Scientist: The target is the ASC-1 transcription coactivator: MTIHEIKLDRKWFDRVANGTKRVEIRRADRDYQIGDQLVMREYEITILADRYTEREVTVDVTHVLYNVPGLSADYVALSISNPRVDEPGESATTEGDSQ

The starting binder is a nanobody: EVQLVESGGGVVQPGGSLRLSCAASGFTSFYGRMYWYRQAAGIERELIASIGYRGNALYVDSVKGRFTISRDNSENTMYLQMNSLRAEDTGLYYCAKYRPGIVPPPPGDSVPGYVWGQGTLVTVSS

Where does it sit?

Colleague: Across target strands bearing E5, R41, Y52, E56 and D86, and along neighbouring loops. All structures and binding effects here are computed, not measured. Numbering runs sequentially along each chain, and edits are always in the binder.

Scientist: CDR2's N56 hydrogen-bonds to the backbone of target V85. What does N56V do to predicted affinity?

Colleague: Leaves it about unchanged. The pose is uncertain, but that side-chain bond seems dispensable. The start remains the parent sequence, which each design must beat.

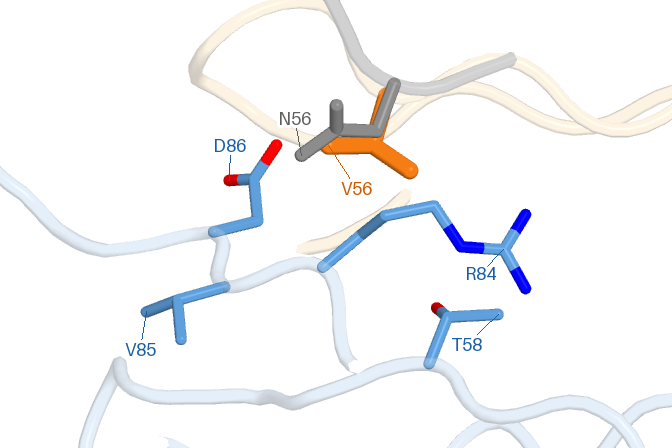
N56V, with the old side chain gray, the new one orange, and target T58, R84, V85 and D86 blue. In every panel, a dashed line is a polar contact in that particular model; the text counts only contacts that most of the models share.

Scientist: CDR1's R33 packs against target E56 and forms a salt bridge with it. Estimate whether R33G improves, impairs or maintains binding.

Colleague: The prediction is impaired binding, so R33 stays. No reliable pose emerges, but glycine presumably leaves that acid without its partner.

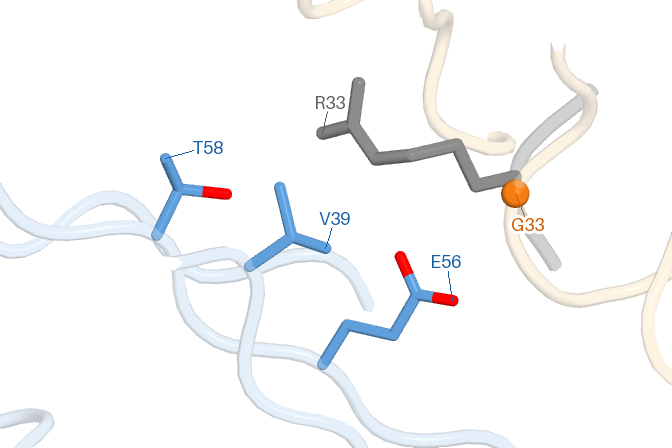
R33G beside target V39, E56 and T58.

Scientist: CDR2's Y53 touches target S91 and makes a backbone hydrogen bond with D86. Should Y53N bind more tightly or more loosely?

Colleague: More loosely, as modelled, so Y53 stays. The geometry is unsettled; since asparagine can make the same backbone bond, losing the ring is the likelier cost.

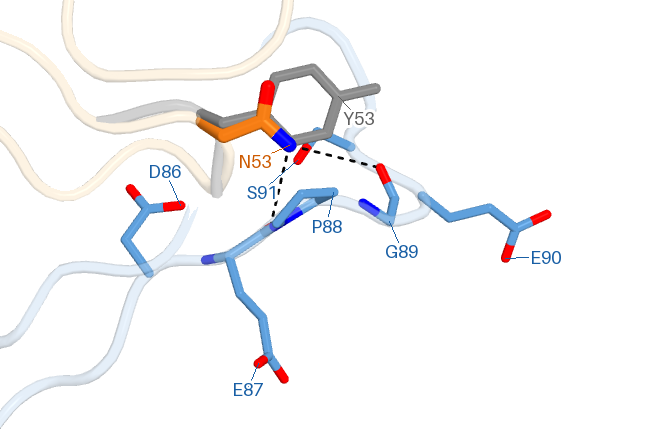
Y53N beside the target stretch from D86 to S91.

Scientist: CDR3's P106 only grazes target K7 and Y52. Does P106G make a weaker binder?

Colleague: No, predicted binding is about unchanged. Glycine still brushes K7, and contacts appear elsewhere, including a salt bridge from binder R33 to target D86, without evident benefit. The parent sequence stands.

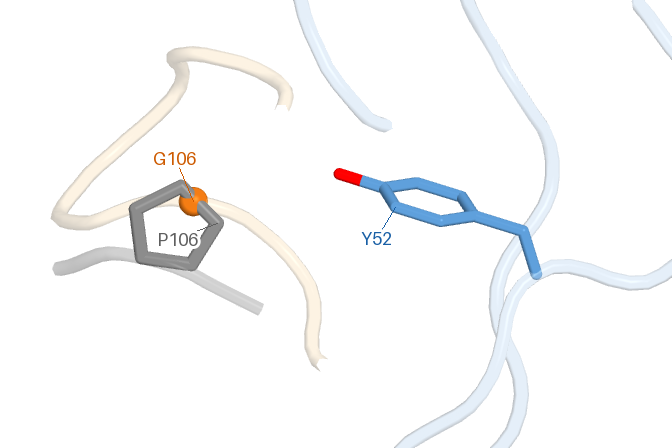
P106G beside target Y52.

Scientist: CDR3's Y98 hydrogen-bonds to target E5 and rests against R41. Tell me if Y98W compromises binding.

Colleague: It doesn't; it is predicted to strengthen it, and is carried forward. Tryptophan loses the E5 bond in this model but lies against both R41 and E56, while binder N56 gains contact with target D86. The larger ring probably covers these strands better.

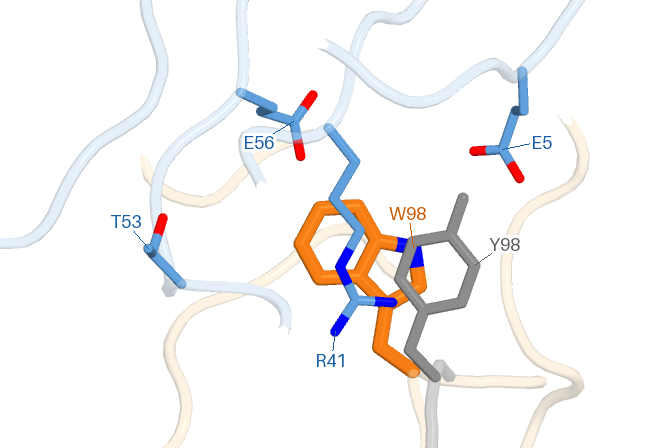
Y98W among target E5, R41, T53 and E56.

Scientist: With that ring against target R41 and E56, might W98M be expected to bind more poorly?

Colleague: Yes, far poorer binding is expected, so W98 stays. This design cannot be placed confidently, but a flexible chain is plausibly a poor substitute for a broad, rigid ring.

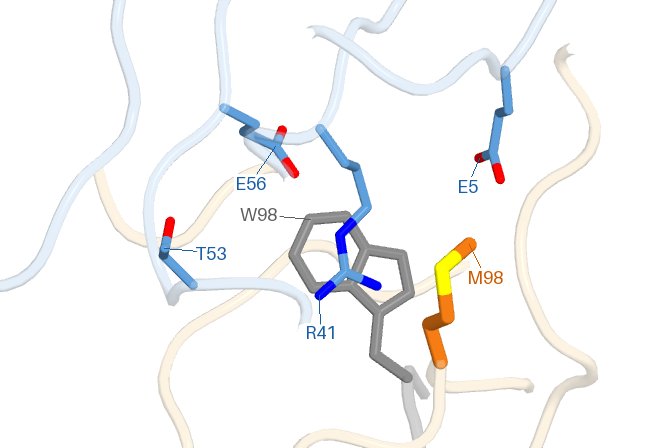
W98M among target E5, R41, T53 and E56.

Scientist: CDR2's R54 contacts target D86, with backbone-mediated hydrogen bonds to D86 and E87. What does R54S do to affinity?

Colleague: Raises it, by prediction, and S54 joins the parent sequence. Serine keeps those contacts. Binder N56 and V103 gain backbone bonds to target D86 and D50 respectively, though binder S110 loses one to target Y52. Despite the nearby acids, a small residue may fit better than a long cation.

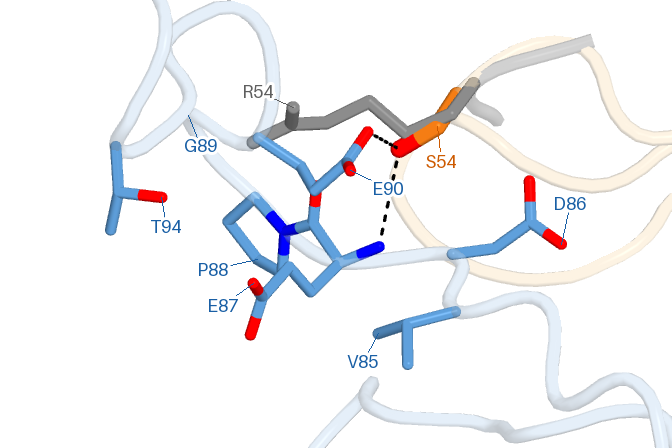
R54S near target D86, E87 and P88.

Scientist: CDR3's P100 has no lasting contact with the target. What is your estimate for P100G?

Colleague: It likely impairs binding, the prediction says, so P100 stays. Glycine makes no steady contact either, binder W98 trades target E56 for Y52, and binder V103 loses its bond to target D50. Proline may brace the loop.

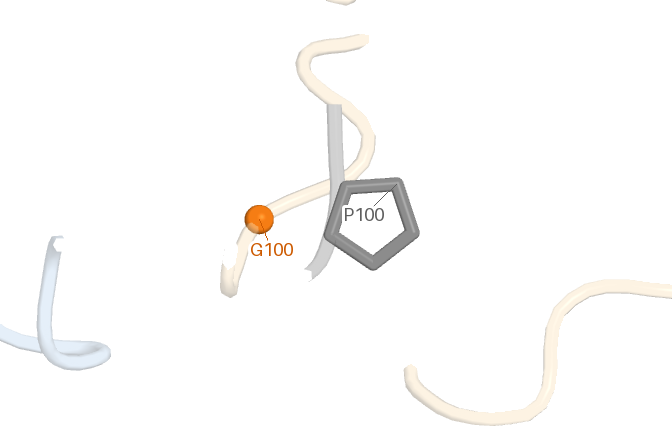
P100G, with no target residue close enough to draw.

Scientist: CDR1's S29 now just skims target E54. Should S29F bind more tightly or more loosely than the parent sequence?

Colleague: Far more loosely in the prediction, so S29 stays. Without a trustworthy pose, I can only suggest that a bulky, nonpolar ring fits badly at this polar edge.

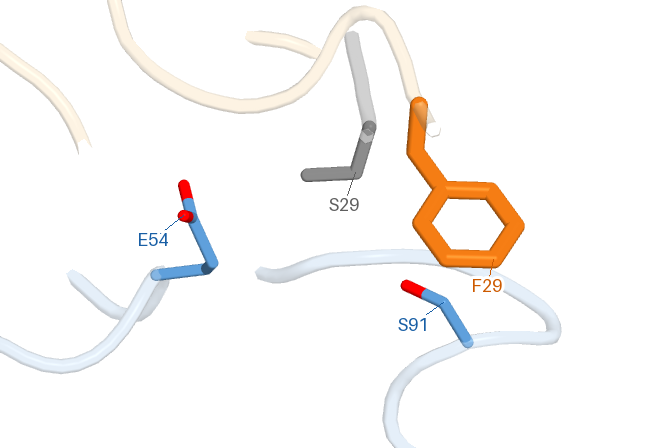
S29F near target E54 and S91.

Scientist: CDR3's Y114 hydrogen-bonds to target E5. Does Y114K weaken the binder?

Colleague: No, computed binding is about the same, and the edit is set aside. Lysine forms a salt bridge with E5, but binder V103 and P105 lose contacts with target D50 and A49, perhaps offsetting it.

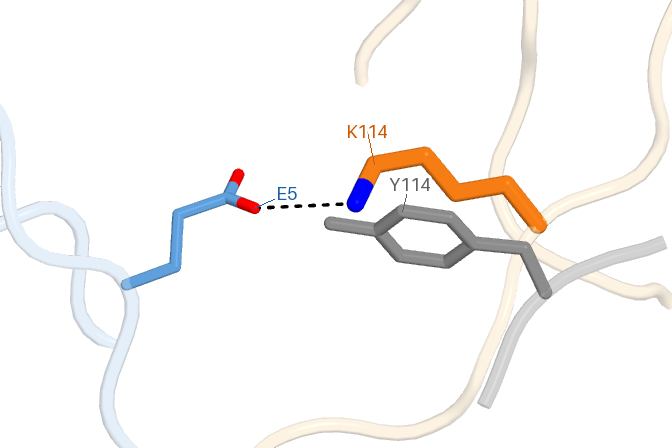
Y114K beside target E5.

Scientist: CDR1's Y35 both presses against target E5 and hydrogen-bonds to it. Does Y35F compromise binding?

Colleague: No, it strengthens predicted binding and is kept. Phenylalanine retains the packing without the bond. CDR3 contacts shift too: binder G101 pairs backbones with target Y52, while binder I102 leaves target R51. The hydroxyl may be unnecessary because binder Y114 also bonds to that glutamate.

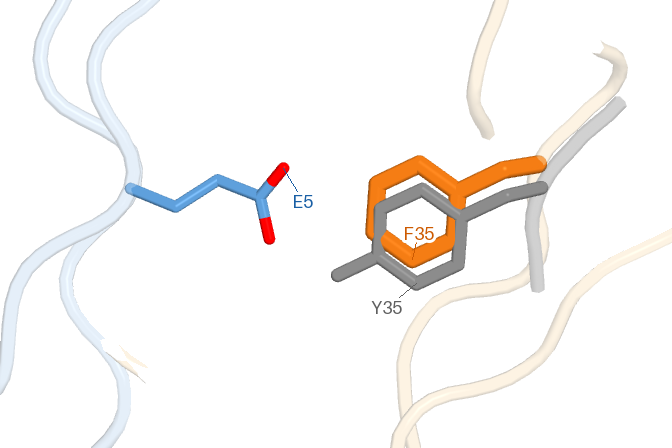
Y35F beside target E5.

Scientist: CDR3's P112 lies against target Y52. Might P112G bind more poorly?

Colleague: No, similar binding is expected, and the parent sequence stands. Glycine hardly reaches Y52 and backbone bonds are lost elsewhere, but new packing by binder L47, I102 and P105 may compensate.

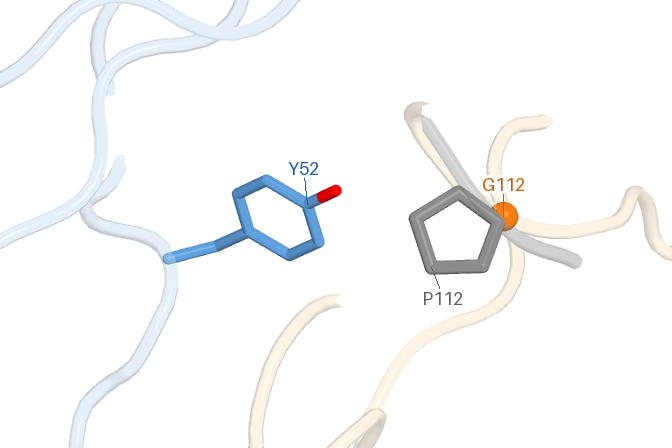
P112G beside target Y52.

Scientist: Take P112G and Y114K together, replacing the proline on target Y52 and the tyrosine on target E5. What happens to affinity?

Colleague: It is predicted to rise, so both enter the parent sequence. G112 grazes target Y52, and K114 forms the salt bridge with target E5. Binder V111 gains a backbone bond to target Y52, though binder D109 loses packing against target R26. Perhaps glycine's flexibility helps the loop accommodate lysine. Neither edit helps alone, although the lone Y114K design still has Y35, which clouds that comparison.

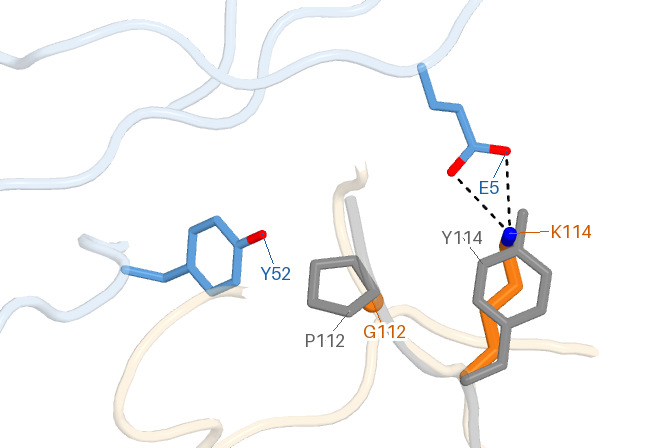
P112G and Y114K with target E5 and Y52.

Scientist: G112 scarcely meets target Y52. Would G112F improve, impair or maintain binding?

Colleague: Likely maintain it, as computed, so G112 stays. Phenylalanine makes a backbone bond to Y52 while binder V111 loses its own, which looks like an even trade.

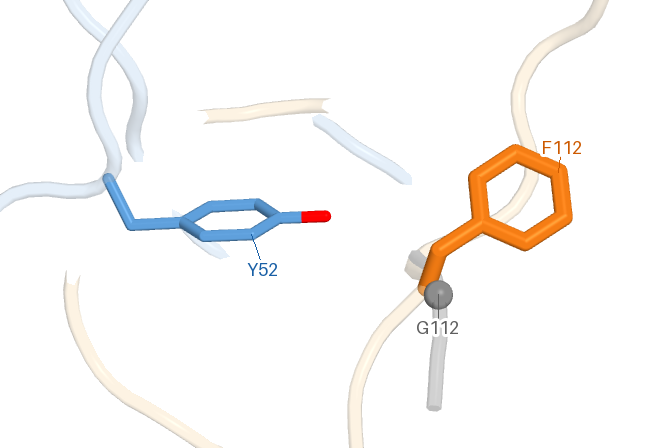
G112F beside target Y52.

Scientist: Binder R33 now forms salt bridges with target E56 and D86. Binder W98 covers target V39, R41 and E56 and hydrogen-bonds to E5. Is binding tighter or looser with R33K plus W98D?

Colleague: Far looser, by prediction, and neither is kept. There is no dependable pose. Aspartate removes the ring and may repel target E5 and E56, while lysine may not reproduce arginine's bridges, but their effects cannot be separated.

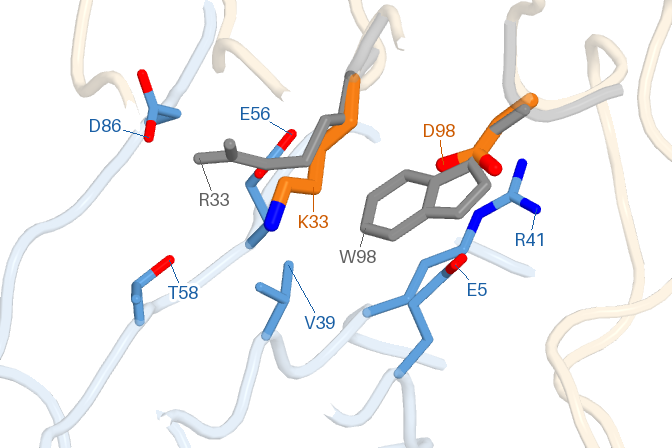
R33K and W98D laid onto the parent sequence's pose, near target E5, R41, E56 and D86.

Scientist: CDR1's Y31 leans on target E54 and P88, and binder W98 sits as before. Do Y31S and W98N together make a weaker binder?

Colleague: Yes, weaker in the prediction, so both are dropped. S31 keeps those contacts and adds a hydrogen bond to target E54. N98 bonds to target E5, R41 and E56 but no longer packs against V39 or E56, and framework contacts with target E95 and G96 disappear. Extra hydrogen bonds apparently fail to replace aromatic surface, though neither edit can be blamed alone.

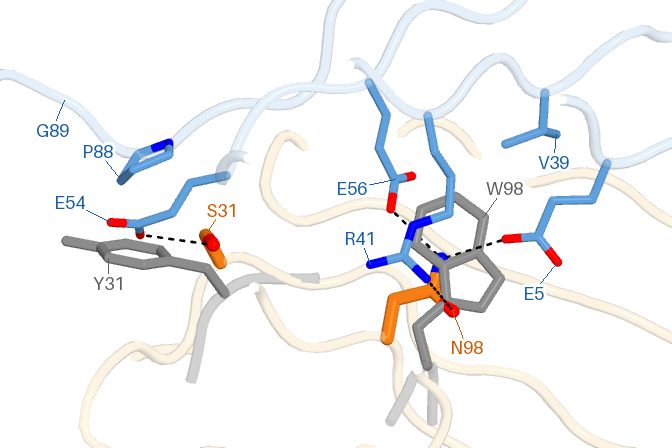
Y31S and W98N with target E5, R41, E54, E56 and P88.

Scientist: Which design ranks highest overall?

Colleague: The one carrying Y35F, R54S, Y98W, P112G and Y114K. Its interface is confidently modelled, and it is predicted to bind far better than the start: EVQLVESGGGVVQPGGSLRLSCAASGFTSFYGRMFWYRQAAGIERELIASIGYSGNALYVDSVKGRFTISRDNSENTMYLQMNSLRAEDTGLYYCAKWRPGIVPPPPGDSVGGKVWGQGTLVTVSS

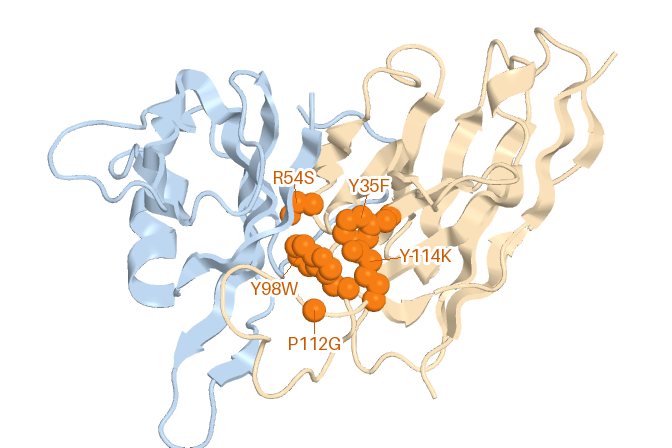
The final complex, with the target pale blue, the binder pale orange and side chains differing from the start as orange spheres.

Scientist: So what does this target want from a binder?

Colleague: The predictions favor a broad aromatic ring at binder position 98, over target V39, R41 and E56, with arginine at binder 33 bridging target E56 and D86. Around target E5, they favor phenylalanine at 35, and lysine at 114 when accompanied by glycine at 112. Near target D86, they favor tyrosine at 53 and a small serine at 54, both bonding through the backbone.

They argue against stripping the ring from binder 98 or 53, putting a bulky ring at 29, or placing glycine at 33 or 100, even though P100 makes no steady contact. Binder positions 56, 106 and 112 appear more forgiving.